The target is a GIY-YIG domain-containing protein from Flavobacteriales, and the sequence here may be just one domain of it. The site lies where its strands meet a helix and the C-terminal tail. The binder is a 126-residue nanobody, numbered sequentially along the chain rather than by an antibody scheme.

Target sequence: MSYYVYILYSKTLDRYYIGQTQNLEERIKRHNSKHKGFTGKTNDWIILYREVFANRREAIKREKEIKNKKSRKYIEYLLSEK

Starting nanobody: QVQLQESGGGLVMTGGSLRLSCAVSGRTSGVIGAAWFRQAPGKEREFVSGMYYHNGKTYSADSVKDRFTISRDKTKNTVYLQMNSLKPEDTAVYYCAALVQGAPGRGSRIESYEYWGQGTQVTVSS

This is the structural model for those sequences.
């Protein structure tokens, strides 16, 4: 069973979104639908990047690590570095 | 599916410059970035320079930063690699690659790229 940490971008909002899921395709469809959450404000979310984990605990830890930086520059660094 | 075609390779003297081109065609709506890789004889294909389209940010391997610049002409759907101050160790086949949505890794990682061109030879002589 695979767990994903992913980064989305919306050109309309000029914003990044970080999430975690077991079913990436299903979750992206929800992000691009109308709903109450932050990503439901638009339908132009693209997925830039994903990381795969064998267990949920490590995926949640990674998601929080990225979110806790609270930094657009860090997200952009993360996309380009390794 | 996405097709890529490189051009602009050739023979150049040490210290010279060369500009590679990569024409990107086909179903390009899912393409979110591009990169150049190179492969010297007997070596593994390695990352050279890449860019993400959404923010225009570019990134390069340490060995070529300050010498090589990736750029894009959106109206021609073409990606370029400007190579300056060329050295003999830059001799390789250069490949362009397209990054599509949902890539399994960062833009500097070879496994993130699904679509590749056929390559163009660059030879830098002393």
């Amino acid at each position: 069973m695979s767990y994903y940490v992913y980064i989305l971008y919306s050109k309309t909002l000029d914003r990044y979104y970080i999430g975690q899921t077991q079913n990436l395709e299903e979750r992206i469809k929800r992000h691009n639908s109308k709903h109450k959450g932050f990503t439901g404000k638009t339908n132009d979310w693209i997925i830039l990047y994903r990381e795969v984990f064998a267990n949920r605990r490590e995926a949640i830890k990674r998601e929080k690590e990225i979110k806790n930086k609270k930094s657009r520059k860090y997200i952009e660094y993360l996309l380009s570095e390794k | 599916q996405v097709q890529l075609q490189e051009s602009g390779g050739g023979l150049v003297m040490t210290g010279g410059s060369l500009r590679l081109s990569c024409a990107v065609s086909g179903r390009t709506s899912g393409v979110i970035g591009a990169a150049w890789f190179r492969q010297a004889p007997g070596k593994e294909r390695e990352f050279v320079s890449g860019m993400y389209y959404h923010n225009g940010k570019t990134y390069s391997a340490d060995s070529v930063k300050d010498r090589f610049t990736i750029s894009r002409d959106k109206t021609k759907n073409t990606v370029y690699l400007q190579m300056n101050s060329l050295k003999p160790e830059d001799t390789a086949v250069y490949y362009c690659a397209a990054l599509v949505q949902g890539a399994p890794g960062r833009g500097s990682r070879i496994e993130s790229y699904e679509y590749w061109g056929q390559g163009t030879q660059v030879t830098v002589s002393s």

On the target, the strands present Tyr9, Tyr16 and the run from Ile46 to Glu51, while the helix presents Glu76, Leu78, Leu79 and Ser80 before ending in Glu81 and Lys82. The nanobody reaches this surface with all three CDRs. The structures are computational predictions and the outcomes are judged from their interfaces, so nothing here is measured. Each mutant is compared with its parent, the best design up to that point.

We begin with Asn55Arg in CDR2 together with Arg106Gln and Arg109Trp in CDR3, and predicted binding is greatly reduced. In the parent, Asn55 only grazes the target's Tyr16 and Glu76, Arg109 has no lasting contact, and Arg106 lies against the target's Tyr49, Leu78 and Glu81. The mutant cannot be placed reliably, so we cannot tell which mutation does the damage.

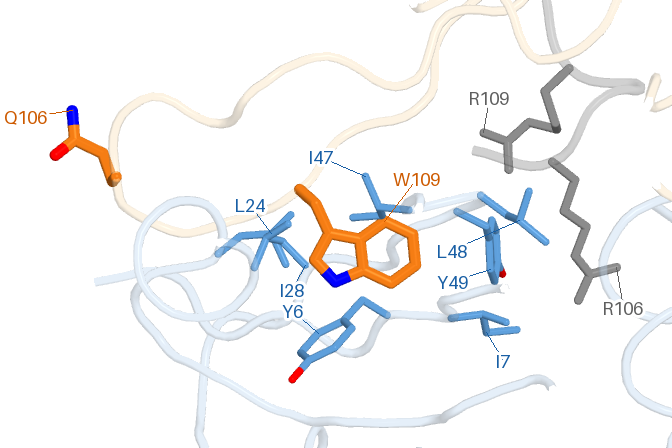
Arg106Gln and Arg109Trp, laid onto the parent's pose near the target's Ile47, Leu48 and Tyr49, with old side chains gray, new ones orange and target residues blue. The close-ups each come from a single predicted structure, whose polar contacts are dashed; the text goes by what most predictions agree on, which may be fewer bonds.

Gly105Pro, in CDR3, is predicted to impair binding. The glycine merely brushes the target's Tyr49 and Arg50, and with proline the position of the nanobody becomes uncertain. Proline restricts the backbone and removes its amide hydrogen, which may not suit a loop that binds largely through its main chain.

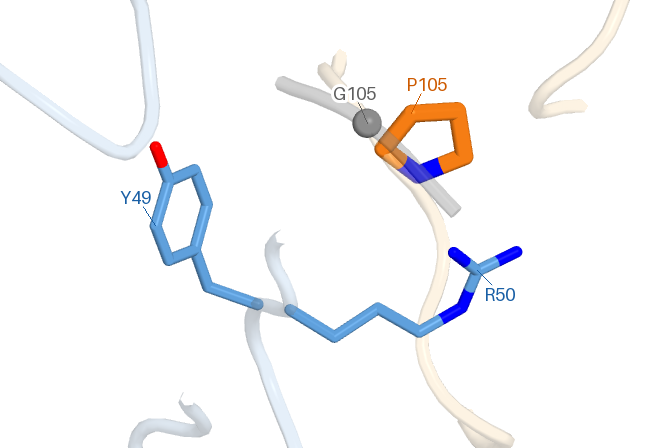
Gly105Pro with the target's Tyr49 and Arg50.

The combination of Ile32Tyr in CDR1 with Tyr52Ile and Asn55Lys in CDR2 scores far below the parent. Ile32 normally rests on the target's Leu48, and Tyr52 both covers the target's Leu79 and hydrogen bonds to its backbone. Two hydrophobic contacts are thus altered along with the peripheral Asn55, and with no dependable model of the complex the effects cannot be separated.

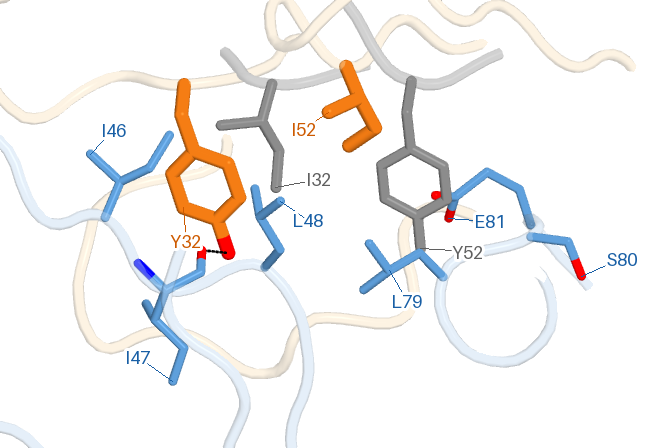
Ile32Tyr and Tyr52Ile with the target's Leu48, Leu79 and neighboring residues.

With Tyr52Trp, predicted binding is essentially unchanged. The indole keeps the contact with the target's Leu79 and extends to Leu48, and a hydrogen bond to Ser80 replaces the one to the Leu79 backbone. The binder's Ser108 also picks up a hydrogen bond to the backbone of the target's Lys82. There is room for a larger ring, but no evident reward, and we keep tyrosine.

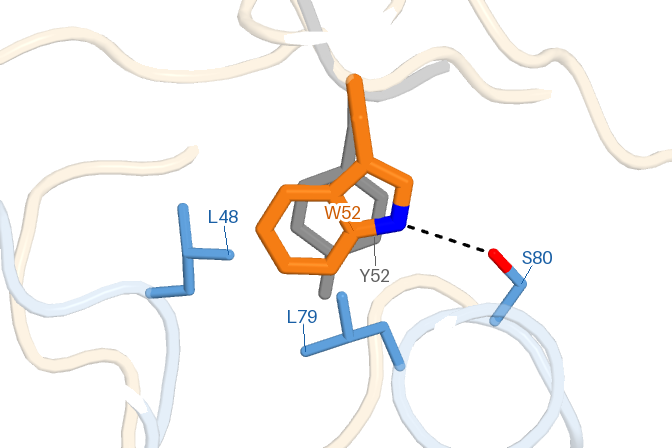
Tyr52Trp with the target's Leu48, Leu79 and Ser80.

Gln101Glu, in CDR3, scores about level with the parent. Glutamate has nearly the shape of glutamine, and in the model it likewise lies on the target's Ile46 and hydrogen bonds to the backbone of Ile47. A salt bridge appears elsewhere, between the binder's Asp62 and the target's Lys82, without any net benefit. The mutation is not carried forward.

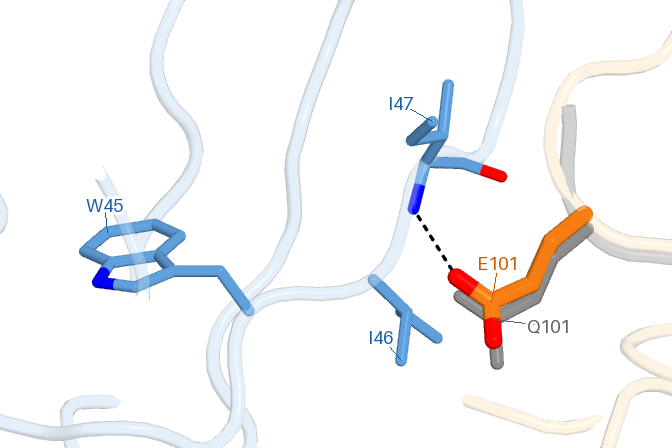
Gln101Glu with the target's Trp45, Ile46 and Ile47.

For Tyr52Phe, the predicted effect is neutral. Removing the hydroxyl costs the hydrogen bond to the backbone of the target's Leu79, while the ring stays against that leucine. The tyrosine's hydrogen bond therefore seems to be worth little, and the starting design remains the parent.

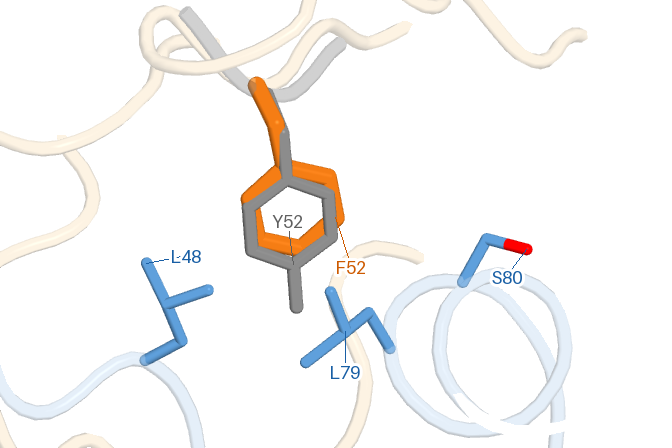
Tyr52Phe with the target's Leu48, Leu79 and Ser80.

Gly102Tyr, in CDR3, is expected to hurt badly. The glycine's backbone hydrogen bonds to the target's Ile47 backbone and to Arg50, bringing the loop tight against the strand. No credible binding mode emerges with tyrosine, most likely because such a close approach leaves no space for a large ring.

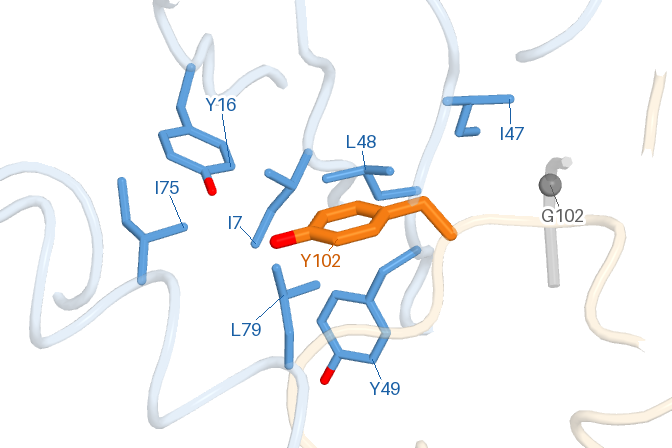
Gly102Tyr, laid onto the parent's pose near the target's Ile47, Leu48, Tyr49 and Leu79.

Ile32Asp has a strongly negative predicted effect. Isoleucine gives the target's Leu48 a greasy partner, whereas aspartate is shorter and charged. The mutant has no reliable placement, but the probable cost is the loss of that packing, plus stripping water from a carboxylate beside a leucine.

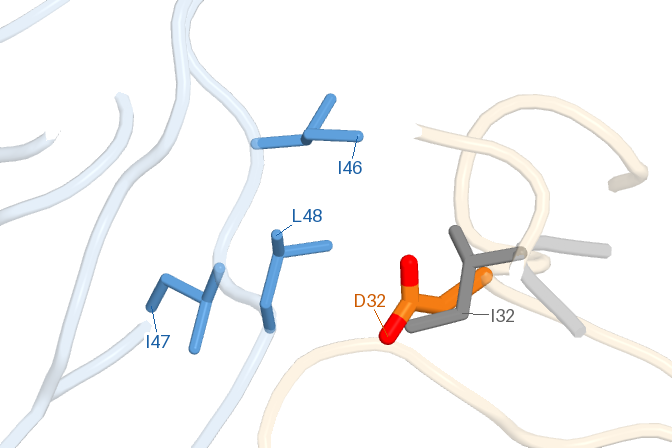
Ile32Asp with the target's Ile46, Ile47 and Leu48.

Ile32Phe is predicted to impair binding. The side chain that faces the target's Leu48 is still hydrophobic, yet the complex again cannot be modelled with confidence. Since the drop is less severe than with aspartate, I infer that nonpolar character matters here, but that a compact branched side chain also fits better than a flat ring.

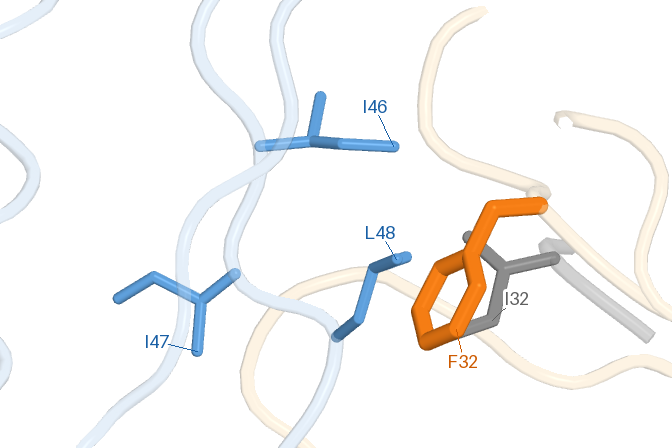
Ile32Phe with the target's Ile46, Ile47 and Leu48.

Lys57Leu, in CDR2, leaves predicted binding about where it was. The lysine hardly reaches the target's Glu76, while leucine settles against it. Hydrogen bonds also form from the binder's Asn55 to the target's Tyr16 and from the binder's Ser108 to the target's Lys82 backbone. These additions bring no overall gain, so lysine stays.

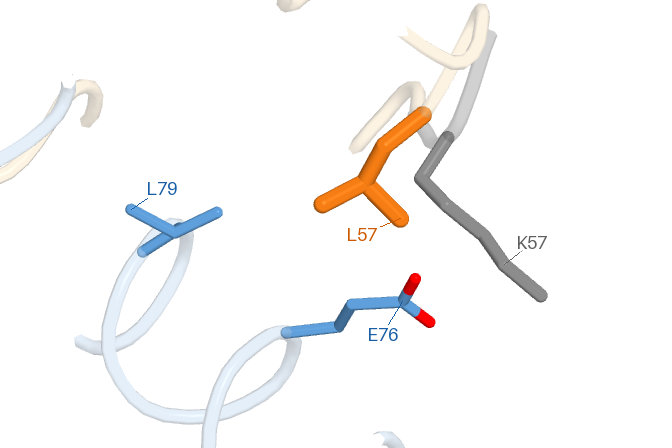
Lys57Leu with the target's Glu76 and Leu79.

Arg106Asn is predicted to improve binding. The arginine packs against the target's Tyr49, Leu78 and Glu81, but its charge sits close to the target's Arg62. Asparagine keeps the Tyr49 contact, lies against Leu79 and Ser80, and hydrogen bonds to the backbones of Leu78 and Glu81. Relief of the repulsion and a polar grip on the end of the helix plausibly both contribute.

Elsewhere, the binder's Lys57 now forms a salt bridge with the target's Glu76, the binder's Pro104 meets the target's Arg50, and the binder's Ser108 hydrogen bonds to the target's Ser80 backbone. This mutant becomes the parent.

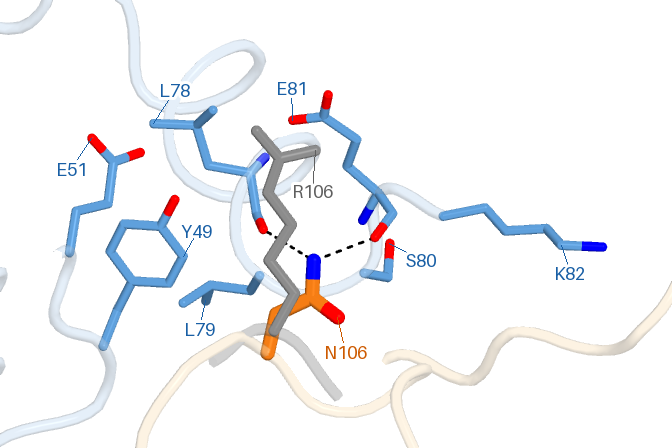
Arg106Asn with the target's Tyr49 and the stretch from Leu78 to Lys82.

Next come Pro104Ala, Asn106Lys and Ser108Gln, all in CDR3, and predicted binding is improved. Where proline packed on the target's Arg50, alanine makes a main-chain hydrogen bond with it. Lys106 gives up the asparagine's hydrogen bonds but stays on the target's Tyr49 and forms a salt bridge with Glu81. Gln108 keeps serine's hydrogen bond to the target's Ser80 backbone, loses the one to Glu81, and lies across Glu81 and Lys82.

Position 106 is positive again, so charge as such cannot be what limits arginine there; lysine may simply place it better, toward the target's Glu81. No single mutation can take the credit, and all three go into the new parent.

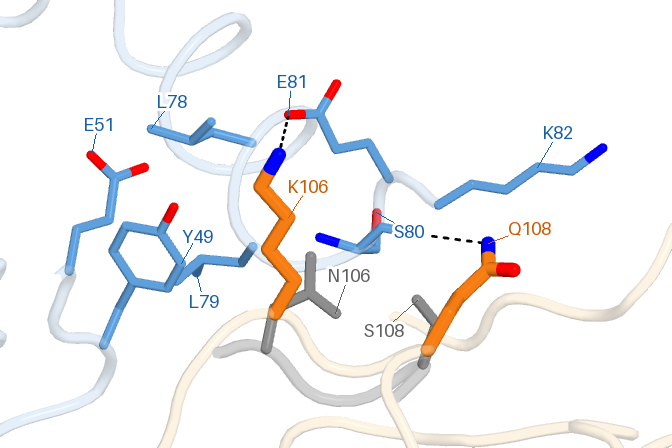
Asn106Lys and Ser108Gln with the target's Tyr49, Ser80, Glu81 and Lys82.

Tyr52Arg scores above this parent. Like tyrosine, arginine packs on the target's Leu79 and hydrogen bonds to its backbone, but it also reaches the backbone of Leu48, linking helix and strand. That link may be what the aromatic residues lack, although they were tried in an earlier background. In CDR3, Lys106 gains contact with the target's Lys82, and Gly107 and Gln108 make main-chain hydrogen bonds with the target's Glu81. Arg52 is carried forward.

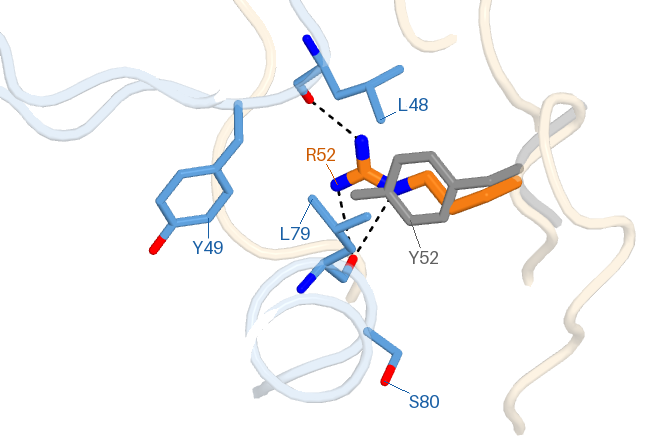
Tyr52Arg with the target's Leu48, Tyr49, Leu79 and Ser80.

Lys106Phe is expected to hurt. The ring packs on the target's Tyr49, Leu78 and Glu81, but the salt bridge to Glu81 and the contact with Lys82 are gone. A new hydrogen bond from the binder's Arg109 to the target's Lys82 backbone does not compensate. Packing alone seems insufficient at a position where both asparagine and lysine find polar partners.

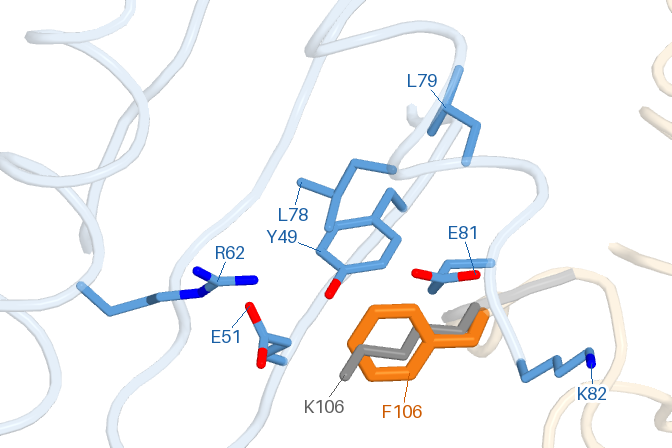
Lys106Phe with the target's Tyr49, Leu78, Glu81 and Lys82.

Together, Ala103Ser, Ala104Val and Gly105Ser have a large negative predicted effect. Residue 103 only skims the target's Arg50 before and after. Val104 retains the main-chain hydrogen bond with Arg50 and adds packing on the target's Leu48, while Ser105 gains a hydrogen bond to the Arg50 backbone where glycine scarcely touched. These contacts do not explain the loss. Enlarging three consecutive residues may strain the loop, but that is a guess.

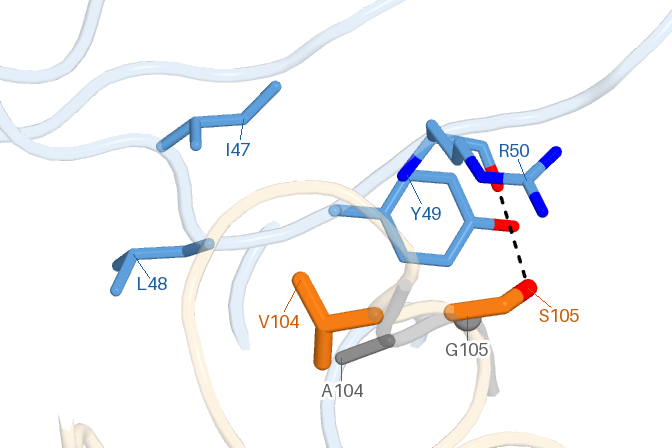
Ala104Val and Gly105Ser with the target's Ile47 through Arg50.

Tyr59Arg in CDR2, combined with Gly105Ala and Gln108Arg in CDR3, sharply reduces predicted binding. Residue 59 leaves the target's Ser80 to form a salt bridge with Glu81, and residue 105 remains at the fringe. Arg108 still touches the target's Glu81 but loses glutamine's hydrogen bonds and its contact with Lys82.

The disturbance spreads. The binder's Lys106 loses its packing on the target's Tyr49 and its salt bridge with Glu81, the binder's Gly107 loses its hydrogen bond to Glu81, and the binder's Lys74 comes near the like-charged Lys11 of the target. The added arginines may compete with Lys106 for the same glutamate, though no mutation is isolated here.

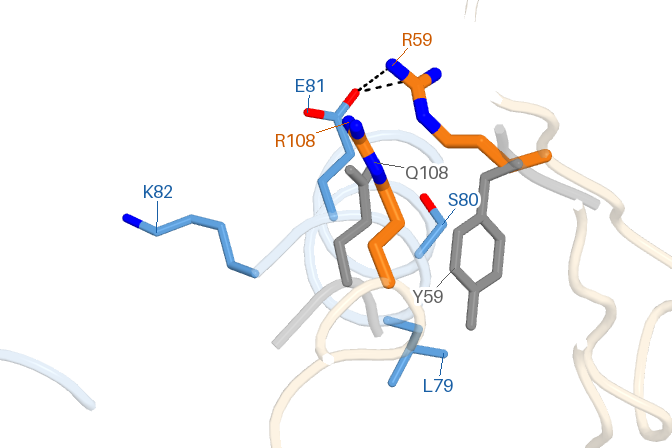
Tyr59Arg and Gln108Arg with the target's Leu79 through Lys82.

With Gln101Ile, predicted binding is reduced. Isoleucine still packs on the target's Ile46, but the hydrogen bond to the Ile47 backbone is lost, and a main-chain bond from the binder's Gly102 to Ile47 does not make up for it. Since glutamate keeps that hydrogen bond and is tolerated, the polar tip appears to matter.

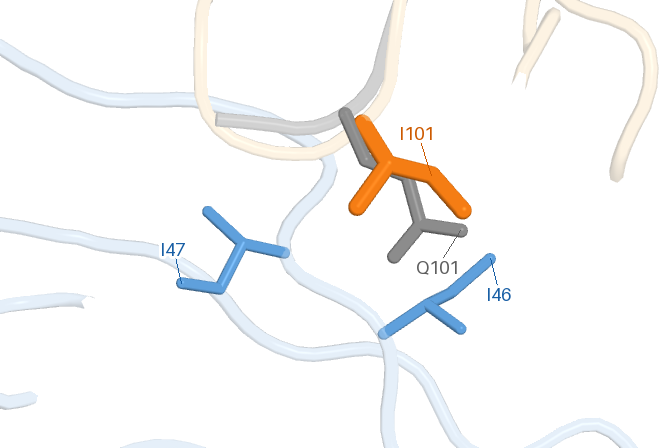
Gln101Ile with the target's Ile46 and Ile47.

The best design overall is the Tyr52Arg mutant, which differs from the start by Tyr52Arg, Pro104Ala, Arg106Lys and Ser108Gln. It scores far above the starting nanobody, and its interface is predicted with confidence.

Final nanobody: QVQLQESGGGLVMTGGSLRLSCAVSGRTSGVIGAAWFRQAPGKEREFVSGMRYHNGKTYSADSVKDRFTISRDKTKNTVYLQMNSLKPEDTAVYYCAALVQGAAGKGQRIESYEYWGQGTQVTVSS

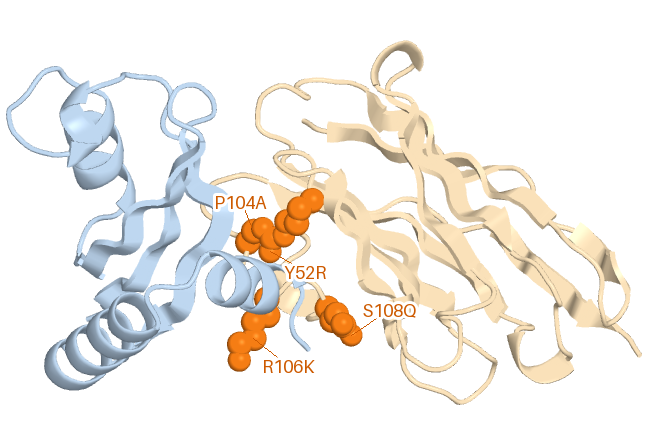
The whole final complex, with the target pale blue, the binder pale orange and the side chains that differ from the start as orange spheres.

For this target, the predictions favor a binder that covers the exposed leucines while hydrogen bonding to the backbone around them. The target's Leu48 is best met by a compact aliphatic residue, isoleucine, at binder position 32. At 52, aromatic rings are tolerated, but arginine is preferred, lying on the target's Leu79 and reaching both helix and strand. Around these, the binder's His54 sits on the target's Tyr9, Tyr16 and Leu48, the binder's Tyr59 on Ser80, and the binder's Lys57 pairs with Glu76, although none of these is shown to be essential.

In CDR3, the models favor glutamine or glutamate at 101, for the target's Ile46 and Ile47, followed by a run of small residues, with glycine at 102 and 105, that keeps the main chain close to the target's Arg50. Position 106 does best with a polar group aimed at the end of the helix or the target's Glu81, as asparagine or lysine provides. In the best design, the binder's Gly107 and Gln108 hold the target's backbone from Leu79 to Glu81.

The predictions argue against aspartate or a ring at 32, bulk at 102, proline at 105, and purely hydrophobic side chains at 101 or 106. More tentatively, they discourage enlarging 103 to 105 together, placing positive charge near the target's Arg62, or crowding extra arginines around its Glu81.